Tuning a nanobody against a bacterial VOC domain-containing protein

The surface this nanobody covers on its target, a bacterial VOC domain-containing protein, is a cluster of loops bordered by helices and short stretches of strand. It offers a mix of charged side chains, nonpolar groups and exposed backbone.

Target sequence: MRNDIGLTHVALAAKNIDSSIDFYRRYANMHIMHERIDKEIDKRVVWLSDKTRPFVLVLVQSQNPTPILGPFAHLGVGCKDKAEVDQLCMQAKQEGILAKDATDSGYPVGYWAFIHDPDGHVLEVSYGQEIGLTVQNTEI

Starting nanobody: EVQLVESGGGVVQPGGSLRLSCVASRIILSDYVIAWYRQTPGNQRDWLATIFISGLINYADSVKGRFTVSRDNAKNTVYLQMNSLRPEDTALYYCRDLNNGYWGQGTLVTVSS

Predicted starting complex, target first:
Amino acid sequence: MRNDIGLTHVALAAKNIDSSIDFYRRYANMHIMHERIDKEIDKRVVWLSDKTRPFVLVLVQSQNPTPILGPFAHLGVGCKDKAEVDQLCMQAKQEGILAKDATDSGYPVGYWAFIHDPDGHVLEVSYGQEIGLTVQNTEI
Amino acid sequence: EVQLVESGGGVVQPGGSLRLSCVASRIILSDYVIAWYRQTPGNQRDWLATIFISGLINYADSVKGRFTVSRDNAKNTVYLQMNSLRPEDTALYYCRDLNNGYWGQGTLVTVSS
Repeated sequence: MRNDIGLTHVALAAKNIDSSIDFYRRYANMHIMHERIDKEIDKRVVWLSDKTRPFVLVLVQSQNPTPILGPFAHLGVGCKDKAEVDQLCMQAKQEGILAKDATDSGYPVGYWAFIHDPDGHVLEVSYGQEIGLTVQNTEI
Repeated sequence: EVQLVESGGGVVQPGGSLRLSCVASRIILSDYVIAWYRQTPGNQRDWLATIFISGLINYADSVKGRFTVSRDNAKNTVYLQMNSLRPEDTALYYCRDLNNGYWGQGTLVTVSS
């Protein structure tokens, strides 16, 4: 159980953490791993993960969650295929939270779209970036 | 249970305006993503606009420039201001809490001569 070396988290400010938990469960297959009221900042903190790796998205309650992650500072999750990207876009359109419709930019950018979380943070959903293979095959 | 109540519907001539209200019990609307929809008989509900917790607002192309969403935190109310109304805007209008999936009962807007 000693795998907390390297990139373990990104933290986002969220006004209503329950709304954010629901969004990341529905659009990123993330679930609660930990919750607390942090003693130092006196704010609710939640950890979310999709359990694909030892990484969590940290949500920190904030009455004014700024800065908002825009298209040039966003989170990204990989989908299994283009059809899953399309399905998430259709759902996001029906909810009015689609920020950028699916675009096929080819490798290494892939087939991608942007969706707004409840606070307006941008989530990219994509297929075909081959990040796993790139990391595996790149020597350092 | 949370209840959303829409109001402000009515009969208006083409080119007219109406302001719809969405009021909630037991939740603070500014803590939730709220969306407006409309429905004609026999059809699915069409998305019109979404107001995010941050105050960001998205509009459907069919209403952009004519409809405006706003929020009054003191009254715990989300509004839909509808201008330049057309006969095709005739529908039952709903607000929805996207996080919990709650719907209101709807308010009818009729645009006719």

All structures and outcomes here are computed, and none has been tested in the lab. Numbering runs sequentially along each chain, not by an antibody scheme. Substitutions are always in the nanobody, and each mutant is compared with the baseline, the best design so far.

1. Tyr32 to His, Phe52 to Tyr and Ser54 to Arg are together predicted to be strongly deleterious. In the baseline, Phe52 in CDR2 lies against target Ile97, His116 and Pro118, while Tyr32 and Ser54 only graze the surface. The mutant cannot be placed reliably. An added hydroxyl or a bulky arginine may crowd CDR2, but the effects cannot be separated.

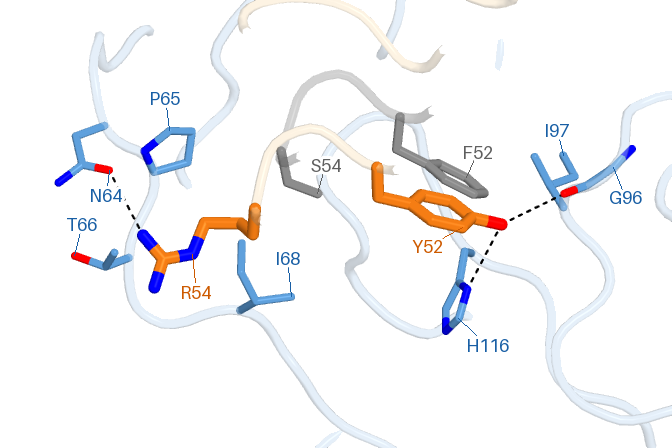
Phe52 to Tyr and Ser54 to Arg, with old side chains gray, new ones orange, and target residues including Ile68, Ile97 and His116 blue. Throughout, dashed lines are the polar contacts of just the one model drawn; some don't hold up in repeat predictions, and the text doesn't count them.

2. Ile53 to Glu with Ser54 to Glu is predicted to be severely deleterious. Ile53 normally rests on target Lys15 and Pro118, and no dependable binding mode remains. Two carboxylates near target Asp119 could be repelled despite the nearby lysine.

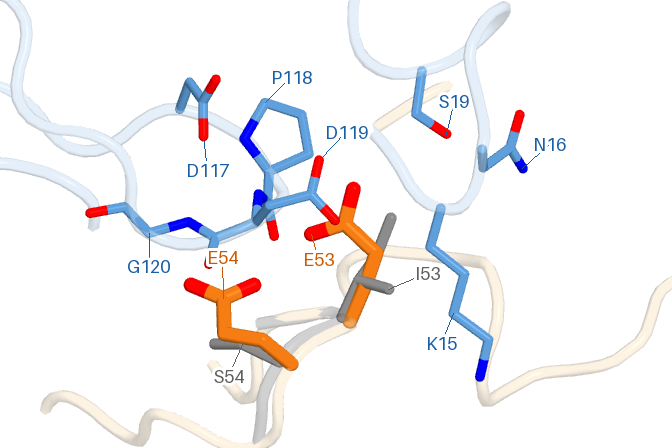
Ile53 to Glu and Ser54 to Glu, overlaid on the baseline pose near target Lys15, Pro118 and Asp119.

3. Asn99 to Pro, in CDR3, is predicted to be neutral. Hydrogen bonds to target Ser19 give way to packing against target Asp22 and Arg26. The trade seems about even, and the baseline keeps asparagine.

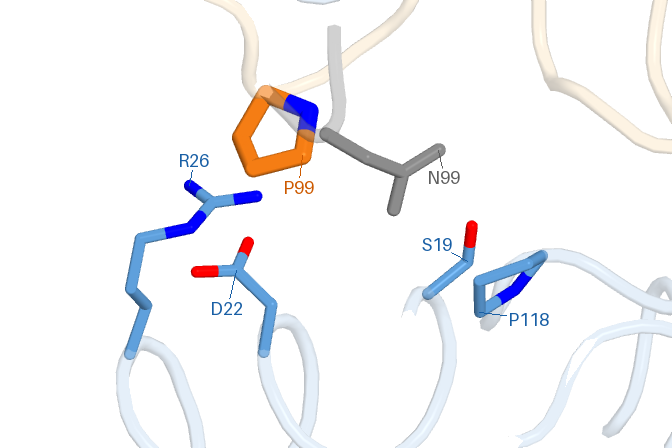
Asn99 to Pro beside target Ser19, Asp22 and Arg26.

4. Ile28 to Thr, Ile53 to Thr and Leu98 to His are predicted to be beneficial, and become the baseline. Thr53 keeps the backbone hydrogen bond to target Pro118, while its hydroxyl adds bonds to that residue's backbone and to target Asp119. Position 28 makes no lasting contact, and His98 rests on target Glu95 as leucine did. Elsewhere, binder Ser30 gains hydrogen bonds to target Lys15, Thr50 shifts its bond from the backbone of target Glu95 to that of Gly96, and binder Asn58 loses its bond to that glycine.

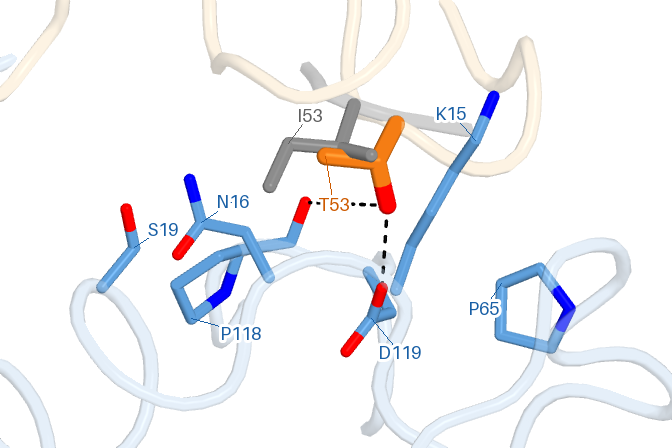
Ile53 to Thr among target Lys15, Pro118 and Asp119.

5. For Phe52 to Lys with Asn99 to Ser, the prediction is strongly deleterious. The mutant has no trustworthy pose. Putting a flexible cation where a ring covered target Ile97 and Pro118 is a likely cause, though Asn99's hydrogen bond to target Ser19 is also at stake.

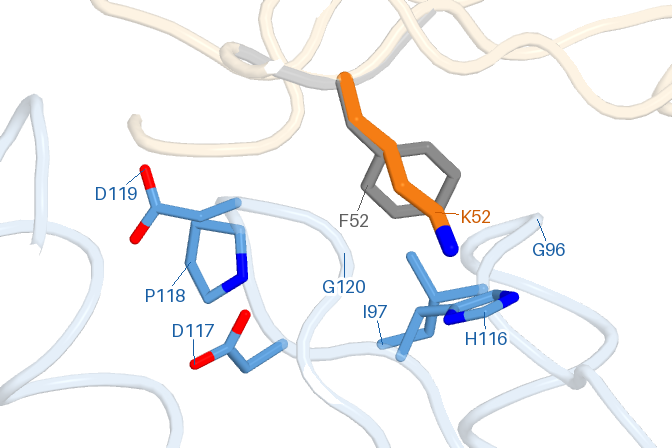
Phe52 to Lys, overlaid on the baseline pose near target Ile97, His116 and Pro118.

6. Tyr32 to Phe, Thr50 to Leu and Asn99 to Lys make a mutant predicted to be highly deleterious. Its placement is uncertain, so only the old contacts offer clues. Leucine cannot supply Thr50's hydrogen bond to the backbone of target Gly96, and lysine may fit poorly beside target Ser19.

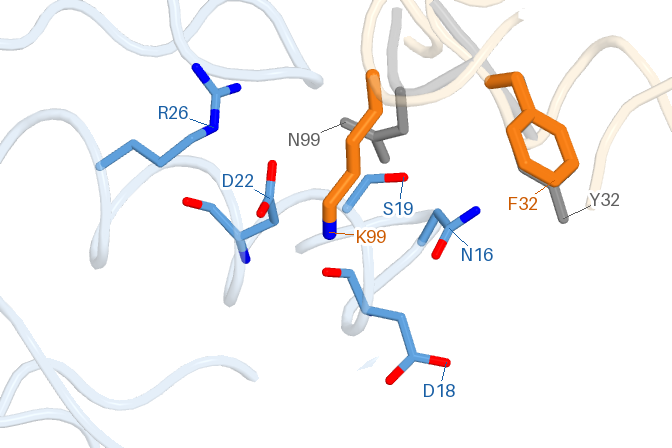
Asn99 to Lys and Tyr32 to Phe, overlaid on the baseline pose near target Asn16, Ser19 and Asp22.

7. Combining Asp31 to His, Tyr32 to Asn and Thr50 to Gln is predicted to be strongly deleterious. CDR1 loses the carboxylate that forms a salt bridge with target Lys15, and glutamine may be too long to bond with target Gly96 as threonine does. No convincing complex emerges to confirm either idea.

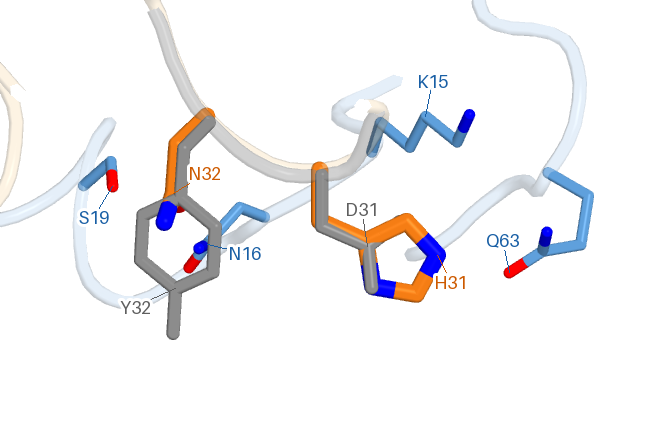
Asp31 to His and Tyr32 to Asn, overlaid on the baseline pose near target Lys15, Asn16 and Ser19.

8. Thr53 to Ile, a reversion, is predicted to be deleterious. Isoleucine keeps the backbone pairing with target Pro118 and lies against target Lys15, but the hydroxyl's bonds to target Pro118 and Asp119 disappear. This isolates one substitution from mutant 4 and suggests that hydrogen bonding here is worth more than extra nonpolar surface.

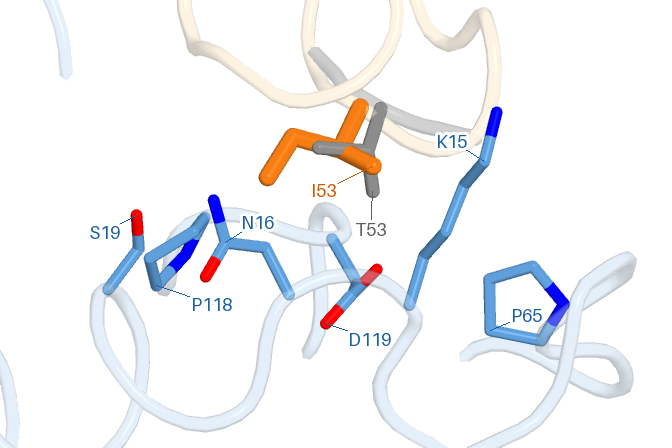
Thr53 to Ile beside target Lys15, Pro118 and Asp119.

9. Asp31 to Gly, Ser54 to Arg and Asn99 to Gln are predicted to be severely deleterious. Glycine cannot form the salt bridge to target Lys15. Arginine may also be too large for the spot where Ser54 touches target Ile68 and bonds to the backbone of target Asp119, although the new contacts cannot be modelled with confidence.

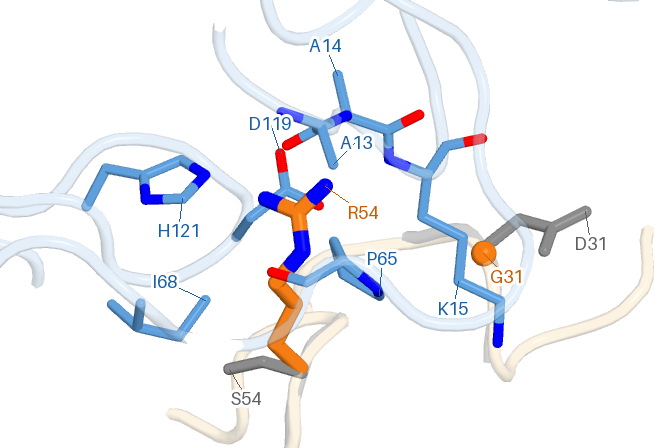
Ser54 to Arg and Asp31 to Gly, overlaid on the baseline pose near target Lys15, Ile68 and Asp119.

10. With Asp31 to Lys, Val33 to Arg and His98 to Asn, the predicted effect is strongly deleterious. The nanobody finds no reliable orientation. Plausibly, the new lysine repels target Lys15 and arginine overfills valine's place on target Pro118, while asparagine offers target Glu95 less surface than histidine.

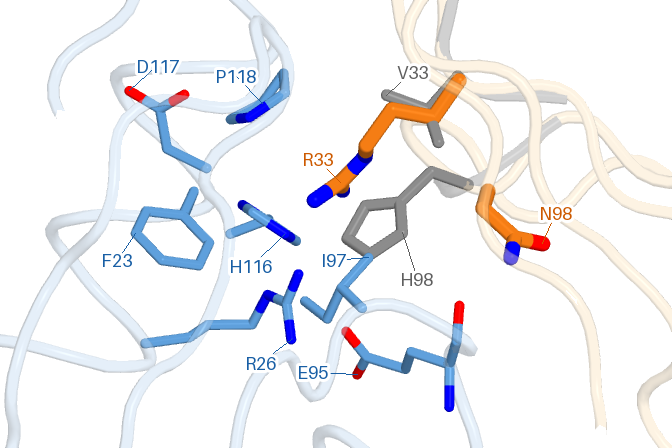
His98 to Asn and Val33 to Arg, overlaid on the baseline pose near target Arg26, Glu95 and Pro118.

11. Asn99 to Pro, now on the updated baseline, is predicted to be beneficial and is carried forward. Proline gives up the hydrogen bond to target Ser19 and only brushes that residue and target Asp22, so contacts do not explain the gain. It may stiffen CDR3 usefully, but the neutral result in mutant 3 implies that any benefit depends on the surrounding sequence.

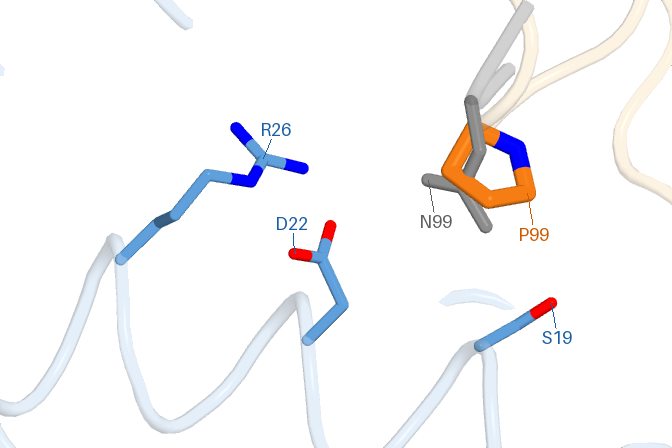
Asn99 to Pro near target Ser19, Asp22 and Arg26.

12. Phe52 to Thr, Thr53 to Asn and Ser54 to Thr are jointly predicted to be highly deleterious. Phenylalanine spans target Ile97 and the stretch from His116 to Gly120, which threonine hardly reaches. Asn53 keeps the backbone pairing but lacks the bond to target Asp119, and binder Asp31 loses its salt bridge. New contacts, including Thr54 against target Pro65, apparently cannot compensate.

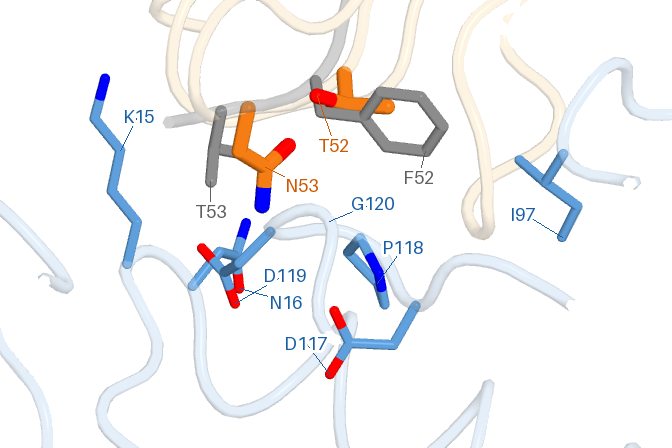
Thr53 to Asn and Phe52 to Thr with target Lys15, Ile97, Pro118 and Asp119.

13. Ser54 to Trp plus Leu56 to Ser is predicted to be strongly deleterious. A large ring replaces the small residue beside target Ile68 and Asp119, and the leucine covering target His116 and Gly120 is cut short. Crowding, lost packing or both could explain why no credible pose results.

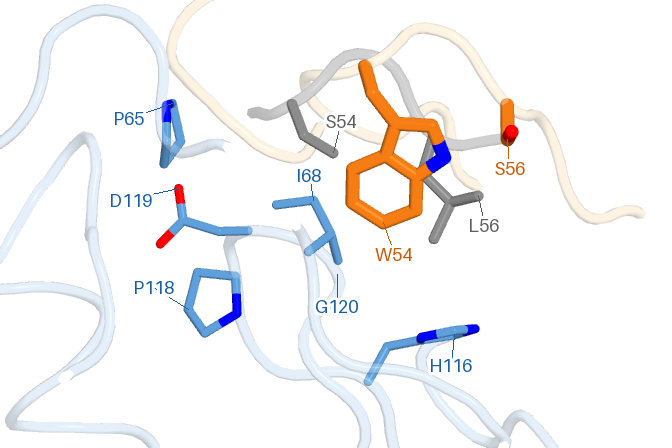
Ser54 to Trp and Leu56 to Ser, overlaid on the baseline pose near target Ile68, His116 and Asp119.

14. Ile34 to Val is predicted to be neutral. Neither side chain makes a persistent target contact from this CDR1 position, and isoleucine stays.

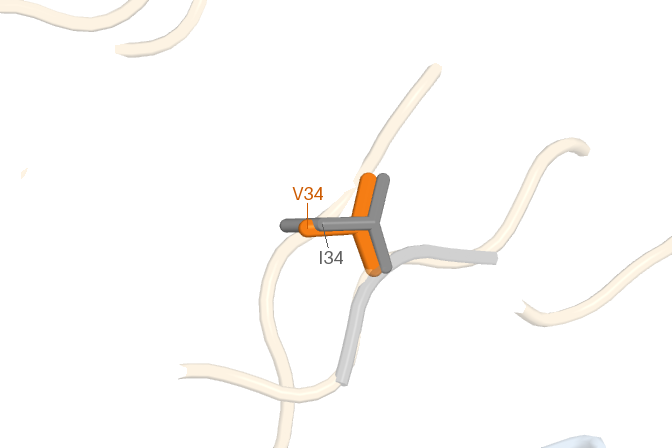
Ile34 to Val, with no target residue close enough to draw.

15. Thr50 to Ser with Asn58 to Thr is predicted to be beneficial, and both join the baseline. Serine preserves the hydrogen bond to the backbone of target Gly96. Thr58 drops asparagine's bond to target His116 and only skims the surface, while binder Leu56 loses touch with target Gly120. These contacts do not account for the improvement, and neither substitution can be credited alone.

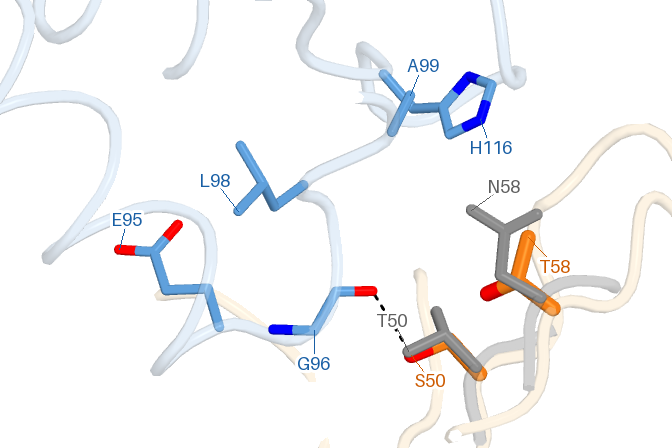
Asn58 to Thr and Thr50 to Ser near target Glu95, Gly96 and His116.

16. Ser30 to Asp, Ser54 to Arg and Leu56 to Tyr are predicted to be strongly deleterious. Asp30 trades hydrogen bonds to target Lys15 for a salt bridge. Arg54 leans on target Ile68 but loses the bond to the backbone of target Asp119, and Tyr56 keeps contact with target His116 but not Ile68. Gaining a charge pair is evidently no guarantee of a better prediction.

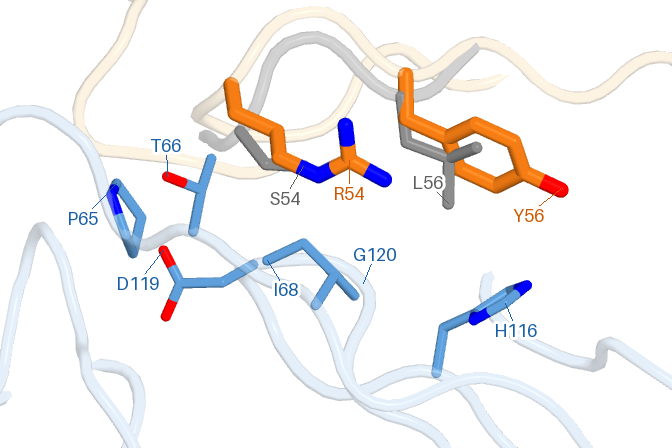
Ser54 to Arg and Leu56 to Tyr beside target Ile68, His116 and Asp119.

The best design is mutant 15, predicted to be far better than the start. It carries Ile28 to Thr, Thr50 to Ser, Ile53 to Thr, Asn58 to Thr, Leu98 to His and Asn99 to Pro.

Final nanobody: EVQLVESGGGVVQPGGSLRLSCVASRITLSDYVIAWYRQTPGNQRDWLASIFTSGLITYADSVKGRFTVSRDNAKNTVYLQMNSLRPEDTALYYCRDHPNGYWGQGTLVTVSS

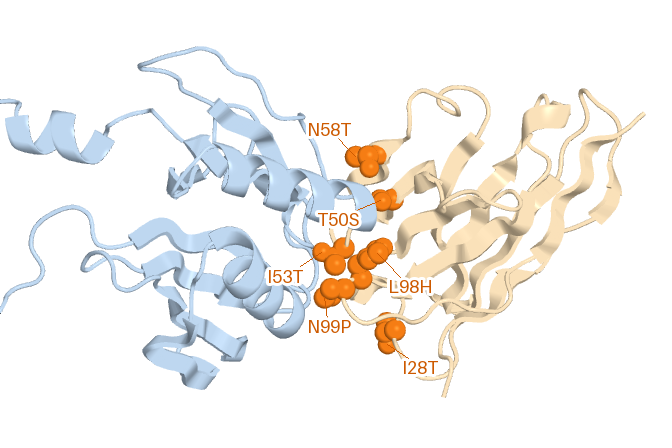
The final complex, with the target pale blue, the nanobody pale orange and side chains that differ from the start as orange spheres.

The predictions favor a CDR2 fitted closely to the target's His116 to Gly120 stretch. That means an aromatic Phe52 for broad packing, a hydrogen-bonding Thr53, a small Ser54 that reaches the target backbone, and an aliphatic Leu56. Of these, only the preference for Thr53 over isoleucine is tested alone.

Around that core, the favored design holds target Lys15 with polar Ser30 and acidic Asp31, and sets compact Val33 on target Pro118. Binder Tyr37, Ser50 and His98 hydrogen-bond to the target backbone from Gln94 to Gly96, with framework Trp47 lying against the glycine. Proline suits binder position 99 in this background.

The predictions disfavor combinations that remove the acid at binder position 31, replace Phe52, or put bulk or charge at position 54. Those warnings all come from mutants with several substitutions, so they mark positions to treat cautiously without establishing the cost of each.